Improving a nanobody against the YcgL domain-containing protein CWE09_05510

Target, CWE09_05510 from Gammaproteobacteria: MLCSIYKSLNKADTYLYLPHQELFSELPQTLQQLFTPHTLVTTLKVTPERRFARFQGAELINHIEQDGYFLQLPPTQQDLLTEFKARSQPSKSE

Starting nanobody, numbered sequentially along the chain: QVQLVESGGGLVQAGGSLRLSCAASGYTFSINEMGWYRQAPGKERELVAGILVRSGVTYYADSVKGRFTISRDNAKNTVYLQMNSLKPEDTAVYYCAATLGKRYRKKYWGQGTQVTVSS

A model of the two together, with the target as the first chain:
Amino acid sequence: MLCSIYKSLNKADTYLYLPHQELFSELPQTLQQLFTPHTLVTTLKVTPERRFARFQGAELINHIEQDGYFLQLPPTQQDLLTEFKARSQPSKSE
Amino acid sequence: QVQLVESGGGLVQAGGSLRLSCAASGYTFSINEMGWYRQAPGKERELVAGILVRSGVTYYADSVKGRFTISRDNAKNTVYLQMNSLKPEDTAVYYCAATLGKRYRKKYWGQGTQVTVSS
């Protein structure tokens, strides 16, 4: 699947993955405003097996099938803590 | 028939508060976004606050940030707009809107509710 990636200049560390054939102007107004202004980061091919920093291509494709887009939000403090603990103590008991 | 029914409008003094409600019914596709718009006489209708239903992500116009809060009942397609610290400039007809569908996105509008803020 070919996707365009937009970076929000309104909300920090927030990205929108939109199928290449989809128009930004046809998105819900709330989403358009969250990405006004924005910049195009790149266009890339997404496969289910493709690995991204915080998700796999399968997750992205599932969101697109459900919503028509994938909205990547900044990681929460809990997300970051969970990732830190997983890397720092992989061999602790259980 | 998709129906959006607003309530909670009225007359209030500057500095006061109002809470708007919007209930959606009659839909056959899932609602993906709900929002509140306003239109003052001689002005264009503007998005005041919006919520993306699945993610819970919200948007606020700069003119209302810190004063207005959009929220949604988690089990029902009902959205609220809590309006605090109201100013005469907030006087407008407030419209609820909902966007349904993922590919054939269609926007539906309520009939509007008047909010009047006296000085």

Every structure here was computed, and every verdict on binding came from a modelled interface, not a measurement.

1. The first candidate changed R to Y at position 54, in CDR2. The arginine had hydrogen-bonded to target H63 and Q66 and formed a salt bridge with D67. Predicted affinity decreased, and the starting design remained the incumbent. Tyrosine merely rested against D67, so it probably gave up polar interactions without supplying anything in return.

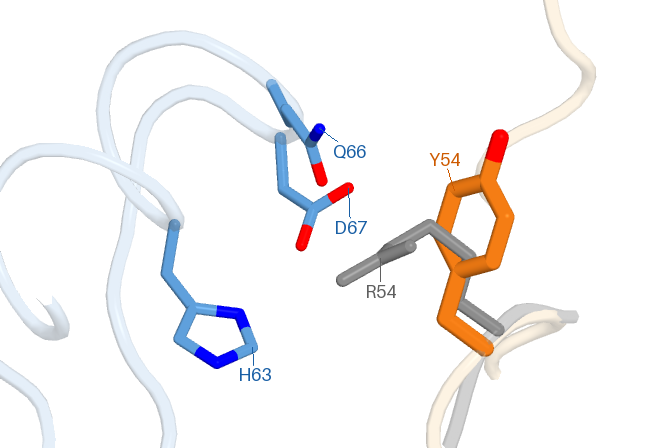
R to Y at position 54 beside target H63, Q66 and D67, with the old side chain gray, the new one orange and target residues blue. Throughout, dashed lines are the polar contacts of just the one model drawn; the text counts only contacts that most of the models share.

2. Two substitutions came together: E to N at position 33 in CDR1, and R to I at position 105 in CDR3. The glutamate had hydrogen-bonded to the side chain and backbone of target T30, while the arginine had engaged target E22, E26, L27 and P28. Predicted affinity decreased sharply. The binder could not be placed reliably, leaving the responsible substitution unknown.

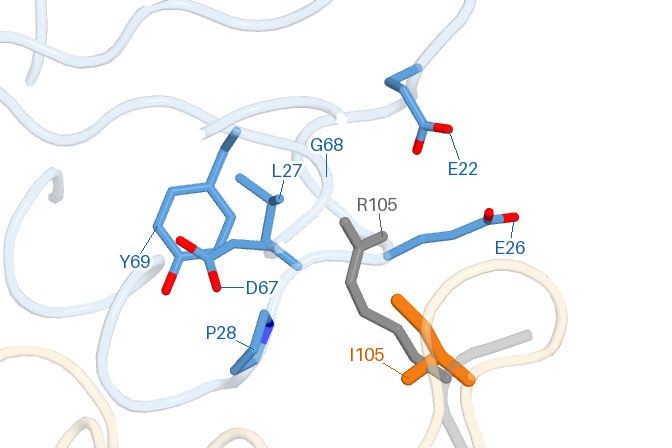
R to I at position 105, overlaid on the earlier pose, near target E22, E26 and P28.

3. Next came R to Y at position 105, replacing the arginine that paired with target E22 and bonded to the E26 backbone. Predicted affinity increased, making this candidate the incumbent. The tyrosine lay against target E26, L27 and P28 and hydrogen-bonded to the D67 backbone, while binder N32 gained bonds to target D67 and Y69. A broad, flat ring probably suited this proline-containing loop.

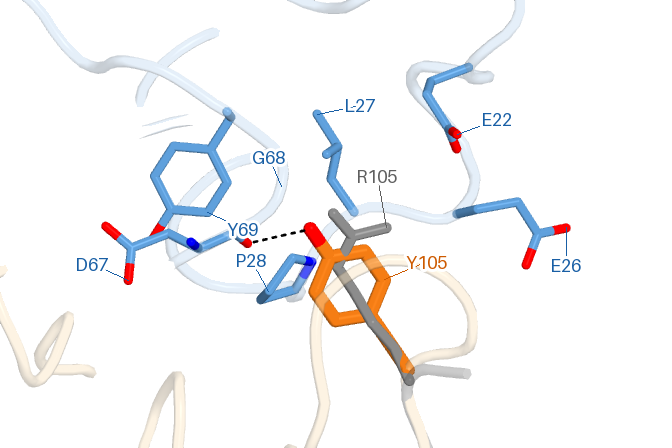
R to Y at position 105, with target E26, L27, P28 and D67.

4. This candidate changed E to F at position 33, where glutamate touched target P28 and bonded to T30. A large decrease in predicted affinity followed. No dependable binding geometry emerged, plausibly because phenylalanine is bulky and cannot reproduce the carboxylate's hydrogen bonds.

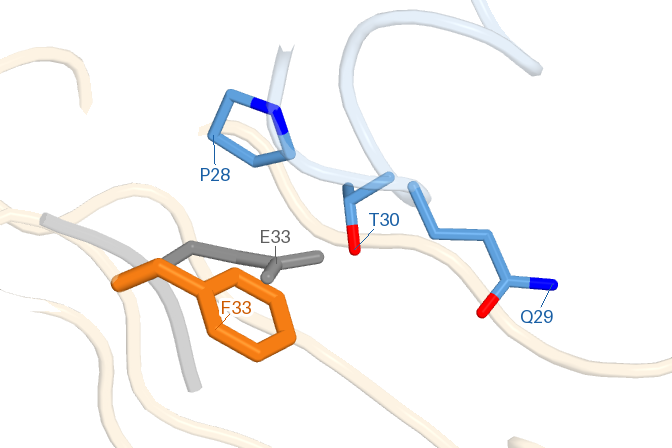
E to F at position 33, with target P28, Q29 and T30.

5. Y to L at position 105 replaced the ring spanning target E26, L27, P28 and D67. Predicted affinity decreased greatly. Leucine reached only P28, and binder T99 and K102 also lost contacts. A shorter, branched side chain apparently could not cover this surface, despite being hydrophobic.

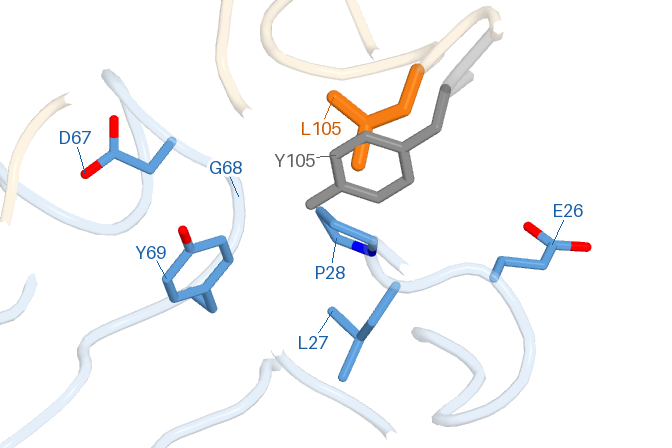
Y to L at position 105, with target E26, L27, P28 and D67.

6. E to D at position 33 was paired with L to N at position 52, in CDR2. The glutamate had bonded to target T30, and the leucine had lain against T30 and L31. The decrease in predicted affinity was large, and the binder's placement became uncertain. The acid's shorter reach or the loss of nonpolar packing could have been responsible.

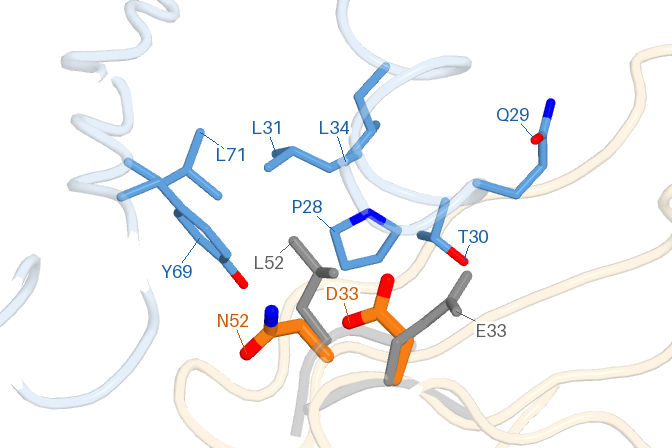
E to D at position 33 and L to N at position 52, overlaid on the earlier pose, near target T30 and L31.

7. This candidate combined R to Q at position 54 with S to Y at position 55. The arginine had engaged target H63, Q66 and D67, whereas the serine only grazed L71. Predicted affinity increased, and both substitutions entered the incumbent. Glutamine kept only contact with D67, but tyrosine nestled against target H63, Y69 and L71, hydrogen-bonding to H63 and the L71 backbone. Filling that patch may have outweighed the lost salt bridge, although neither substitution was tested alone.

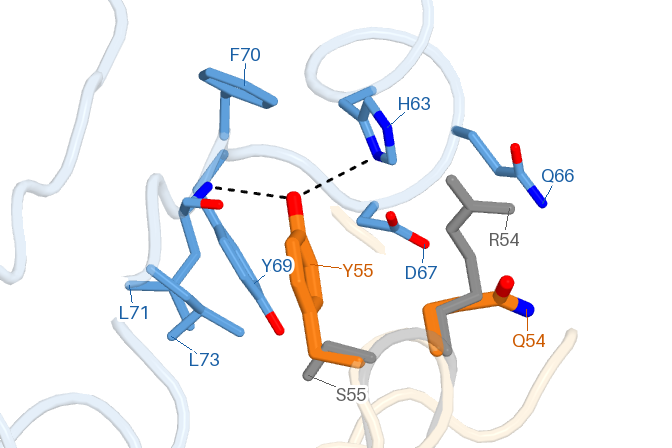
R to Q at position 54 and S to Y at position 55, with target H63, D67, Y69 and L71.

8. In CDR3, R to N at position 103 accompanied K to P at position 106. The arginine had formed a salt bridge with target E22, and the lysine had no lasting target contact. Predicted affinity decreased steeply. Neither new residue held the target, and binder E33 lost its packing on target P28 and T30 and its bond to the T30 backbone. Proline may have reshaped the loop, but its effect could not be separated from the lost salt bridge.

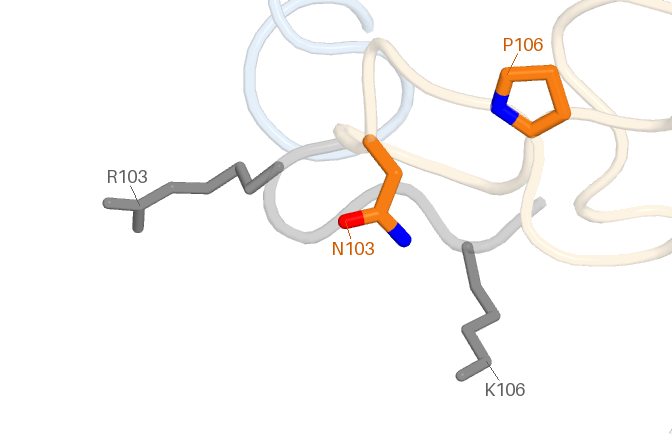
R to N at position 103 and K to P at position 106, with the old binder overlaid on the new pose and no target residue near enough to draw.

9. L to M at position 52 altered the side chain resting on target T30 and L31. Predicted affinity was essentially unchanged, so the incumbent kept leucine. Methionine preserved those contacts and also reached target P28 and Y69. Either nonpolar residue seemed adequate, and the extra contacts brought no evident benefit.

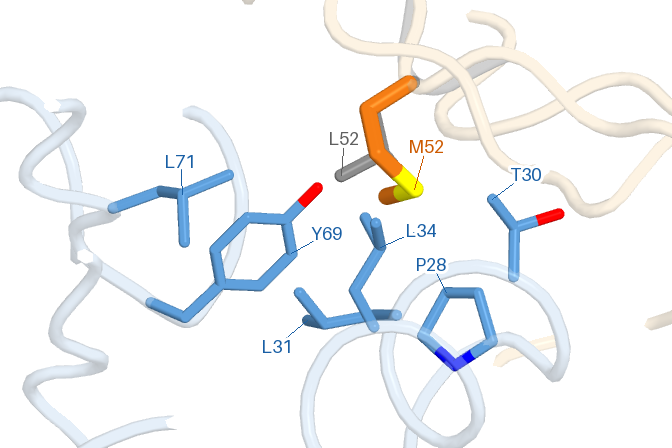
L to M at position 52, with target P28, T30, L31 and Y69.

10. Two CDR2 residues changed: Y to R at position 55 and Y to Q at position 59. The former had covered target H63, Y69 and L71, and the latter target Q33 and L34. Predicted affinity decreased. Arginine turned to target L73 and a salt bridge with target E59, while glutamine touched target T30, Q33 and L34 without retaining the hydrogen bond to Q33. The new charge pair apparently did not make up for the two rings.

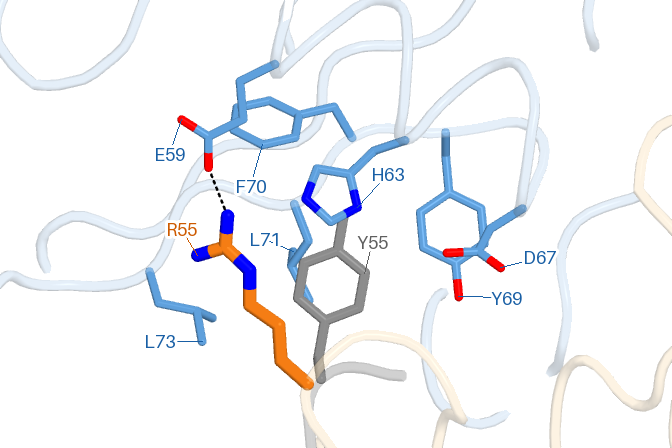
Y to R at position 55, with target E59, H63, Y69, L71 and L73.

11. M to H at position 34 came with K to Y at position 102. The CDR1 methionine had only brushed target T30, while the CDR3 lysine had bonded to the target E65 backbone and lain along Q66 and D67. Predicted affinity decreased by a wide margin. Without a trustworthy model of the complex, contacts could not explain the loss or assign it to either substitution.

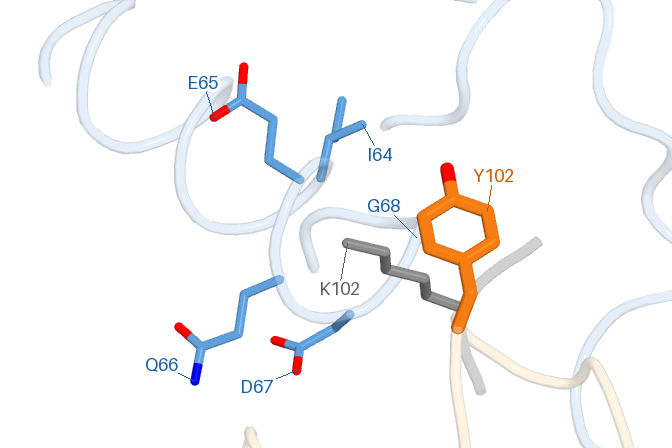
K to Y at position 102, overlaid on the earlier pose, near target E65, Q66 and D67.

12. N to L at position 32 replaced a CDR1 amide that hydrogen-bonded to target Y69 and the D67 backbone. The result was a decrease in predicted affinity. Leucine simply touched D67, and binder Q54 lost its contact there. Since the two side chains are similar in size, the missing polar group was the likely cause.

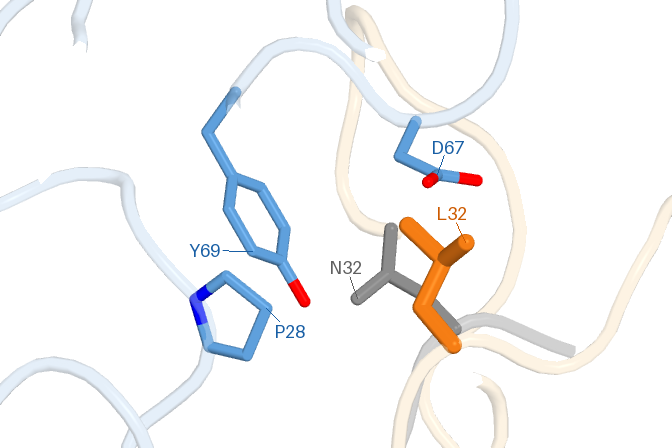
N to L at position 32, with target P28, D67 and Y69.

13. E to Y at position 33 again replaced the glutamate bonded to target T30. Predicted affinity decreased strongly. Tyrosine still touched target P28 and T30 but made neither hydrogen bond, and contacts shifted elsewhere. This suggested that packing alone was insufficient at the start of this target helix.

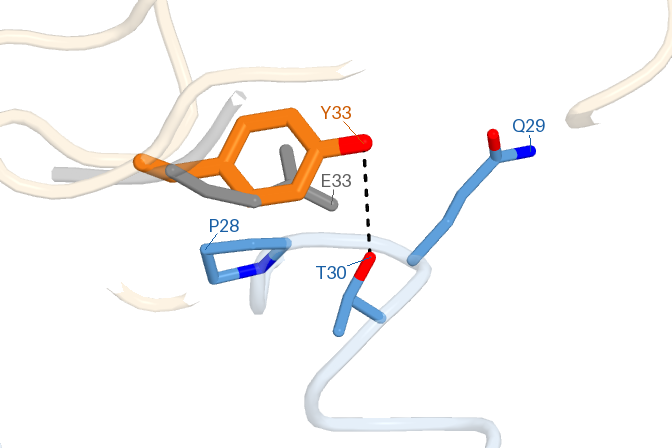
E to Y at position 33, with target P28, Q29 and T30.

14. This candidate changed Q to H at position 54, where glutamine leaned on target D67. Predicted affinity held roughly steady, and the incumbent stood. Histidine touched and hydrogen-bonded to target Q66 and D67. Such bonds may have gained little over those the same groups could make with water.

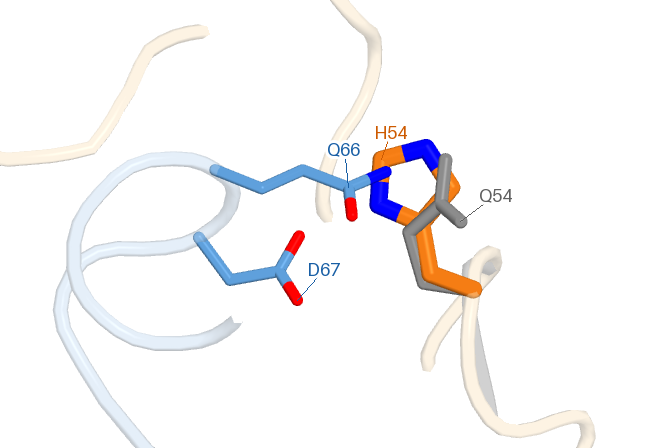
Q to H at position 54, with target Q66 and D67.

15. R to Y at position 103 was combined with Y to W at position 105. The arginine had paired with target E22, and the outgoing tyrosine had covered target E26 through P28 and bonded to D67. Little changed in predicted affinity, and neither substitution was kept. Binder Y103 found no stable partner, and W105 touched only target E26. These thinner contacts did not explain the tie, though new backbone-directed bonds from binder E33 and K102 may have compensated.

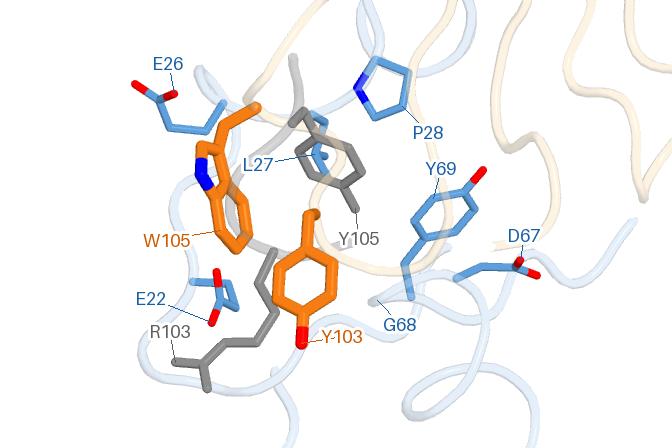
R to Y at position 103 and Y to W at position 105, with target E22, E26, P28 and D67.

16. G to K at position 50 in CDR2 joined G to A at position 101 in CDR3. The glycines had lightly touched target T30 and D67, respectively. Predicted affinity decreased severely, and no reliable arrangement of the complex was found. Either new side chain might have crowded the interface or strained the backbone.

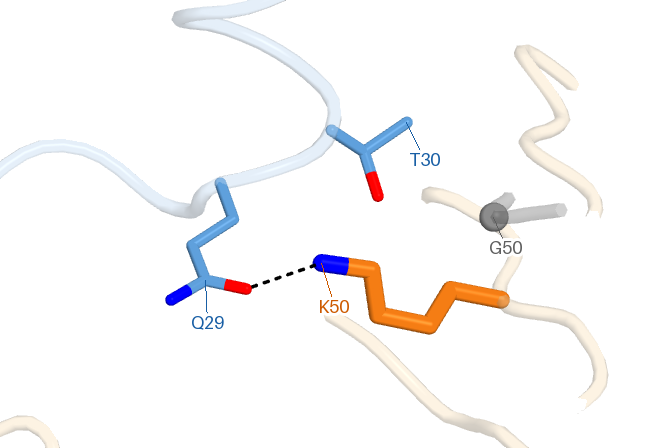
G to K at position 50, with target Q29 and T30.

The best design overall was candidate 7, whose predicted affinity was far above that of the start. It carried R to Q at position 54, S to Y at position 55 and R to Y at position 105.

Its sequence: QVQLVESGGGLVQAGGSLRLSCAASGYTFSINEMGWYRQAPGKERELVAGILVQYGVTYYADSVKGRFTISRDNAKNTVYLQMNSLKPEDTAVYYCAATLGKRYYKKYWGQGTQVTVSS

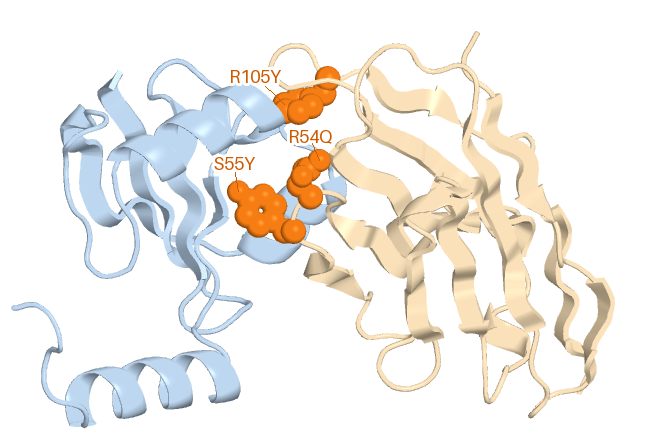
The whole final complex, with the target pale blue, the binder pale orange and side chains that differ from the start as orange spheres.

The predictions favored a binder that combined well-placed polar groups with broad aromatic contacts. In CDR1, they favored glutamate at position 33 for bonding to target T30, and asparagine at 32 for target D67 and Y69. In CDR2, they favored leucine or methionine at 52 against target T30 and L31. Tyrosines at 55, on target H63, Y69 and L71, and at 59, on target Q33 and L34, were also favored, though only through paired substitutions. Beside binder Y55, position 54 accepted glutamine or histidine. In CDR3, position 105 did best with a large aromatic side chain near the target's E26 to P28 loop: tyrosine, or tryptophan in the one pairing tried.

The predictions argued against replacing binder E33 and against leucine at 32 or 105. Less specifically, they disfavored the paired substitutions at binder positions 34 and 102, 103 and 106, and 50 and 101. Extra contacts or a new salt bridge did not in themselves ensure higher predicted affinity.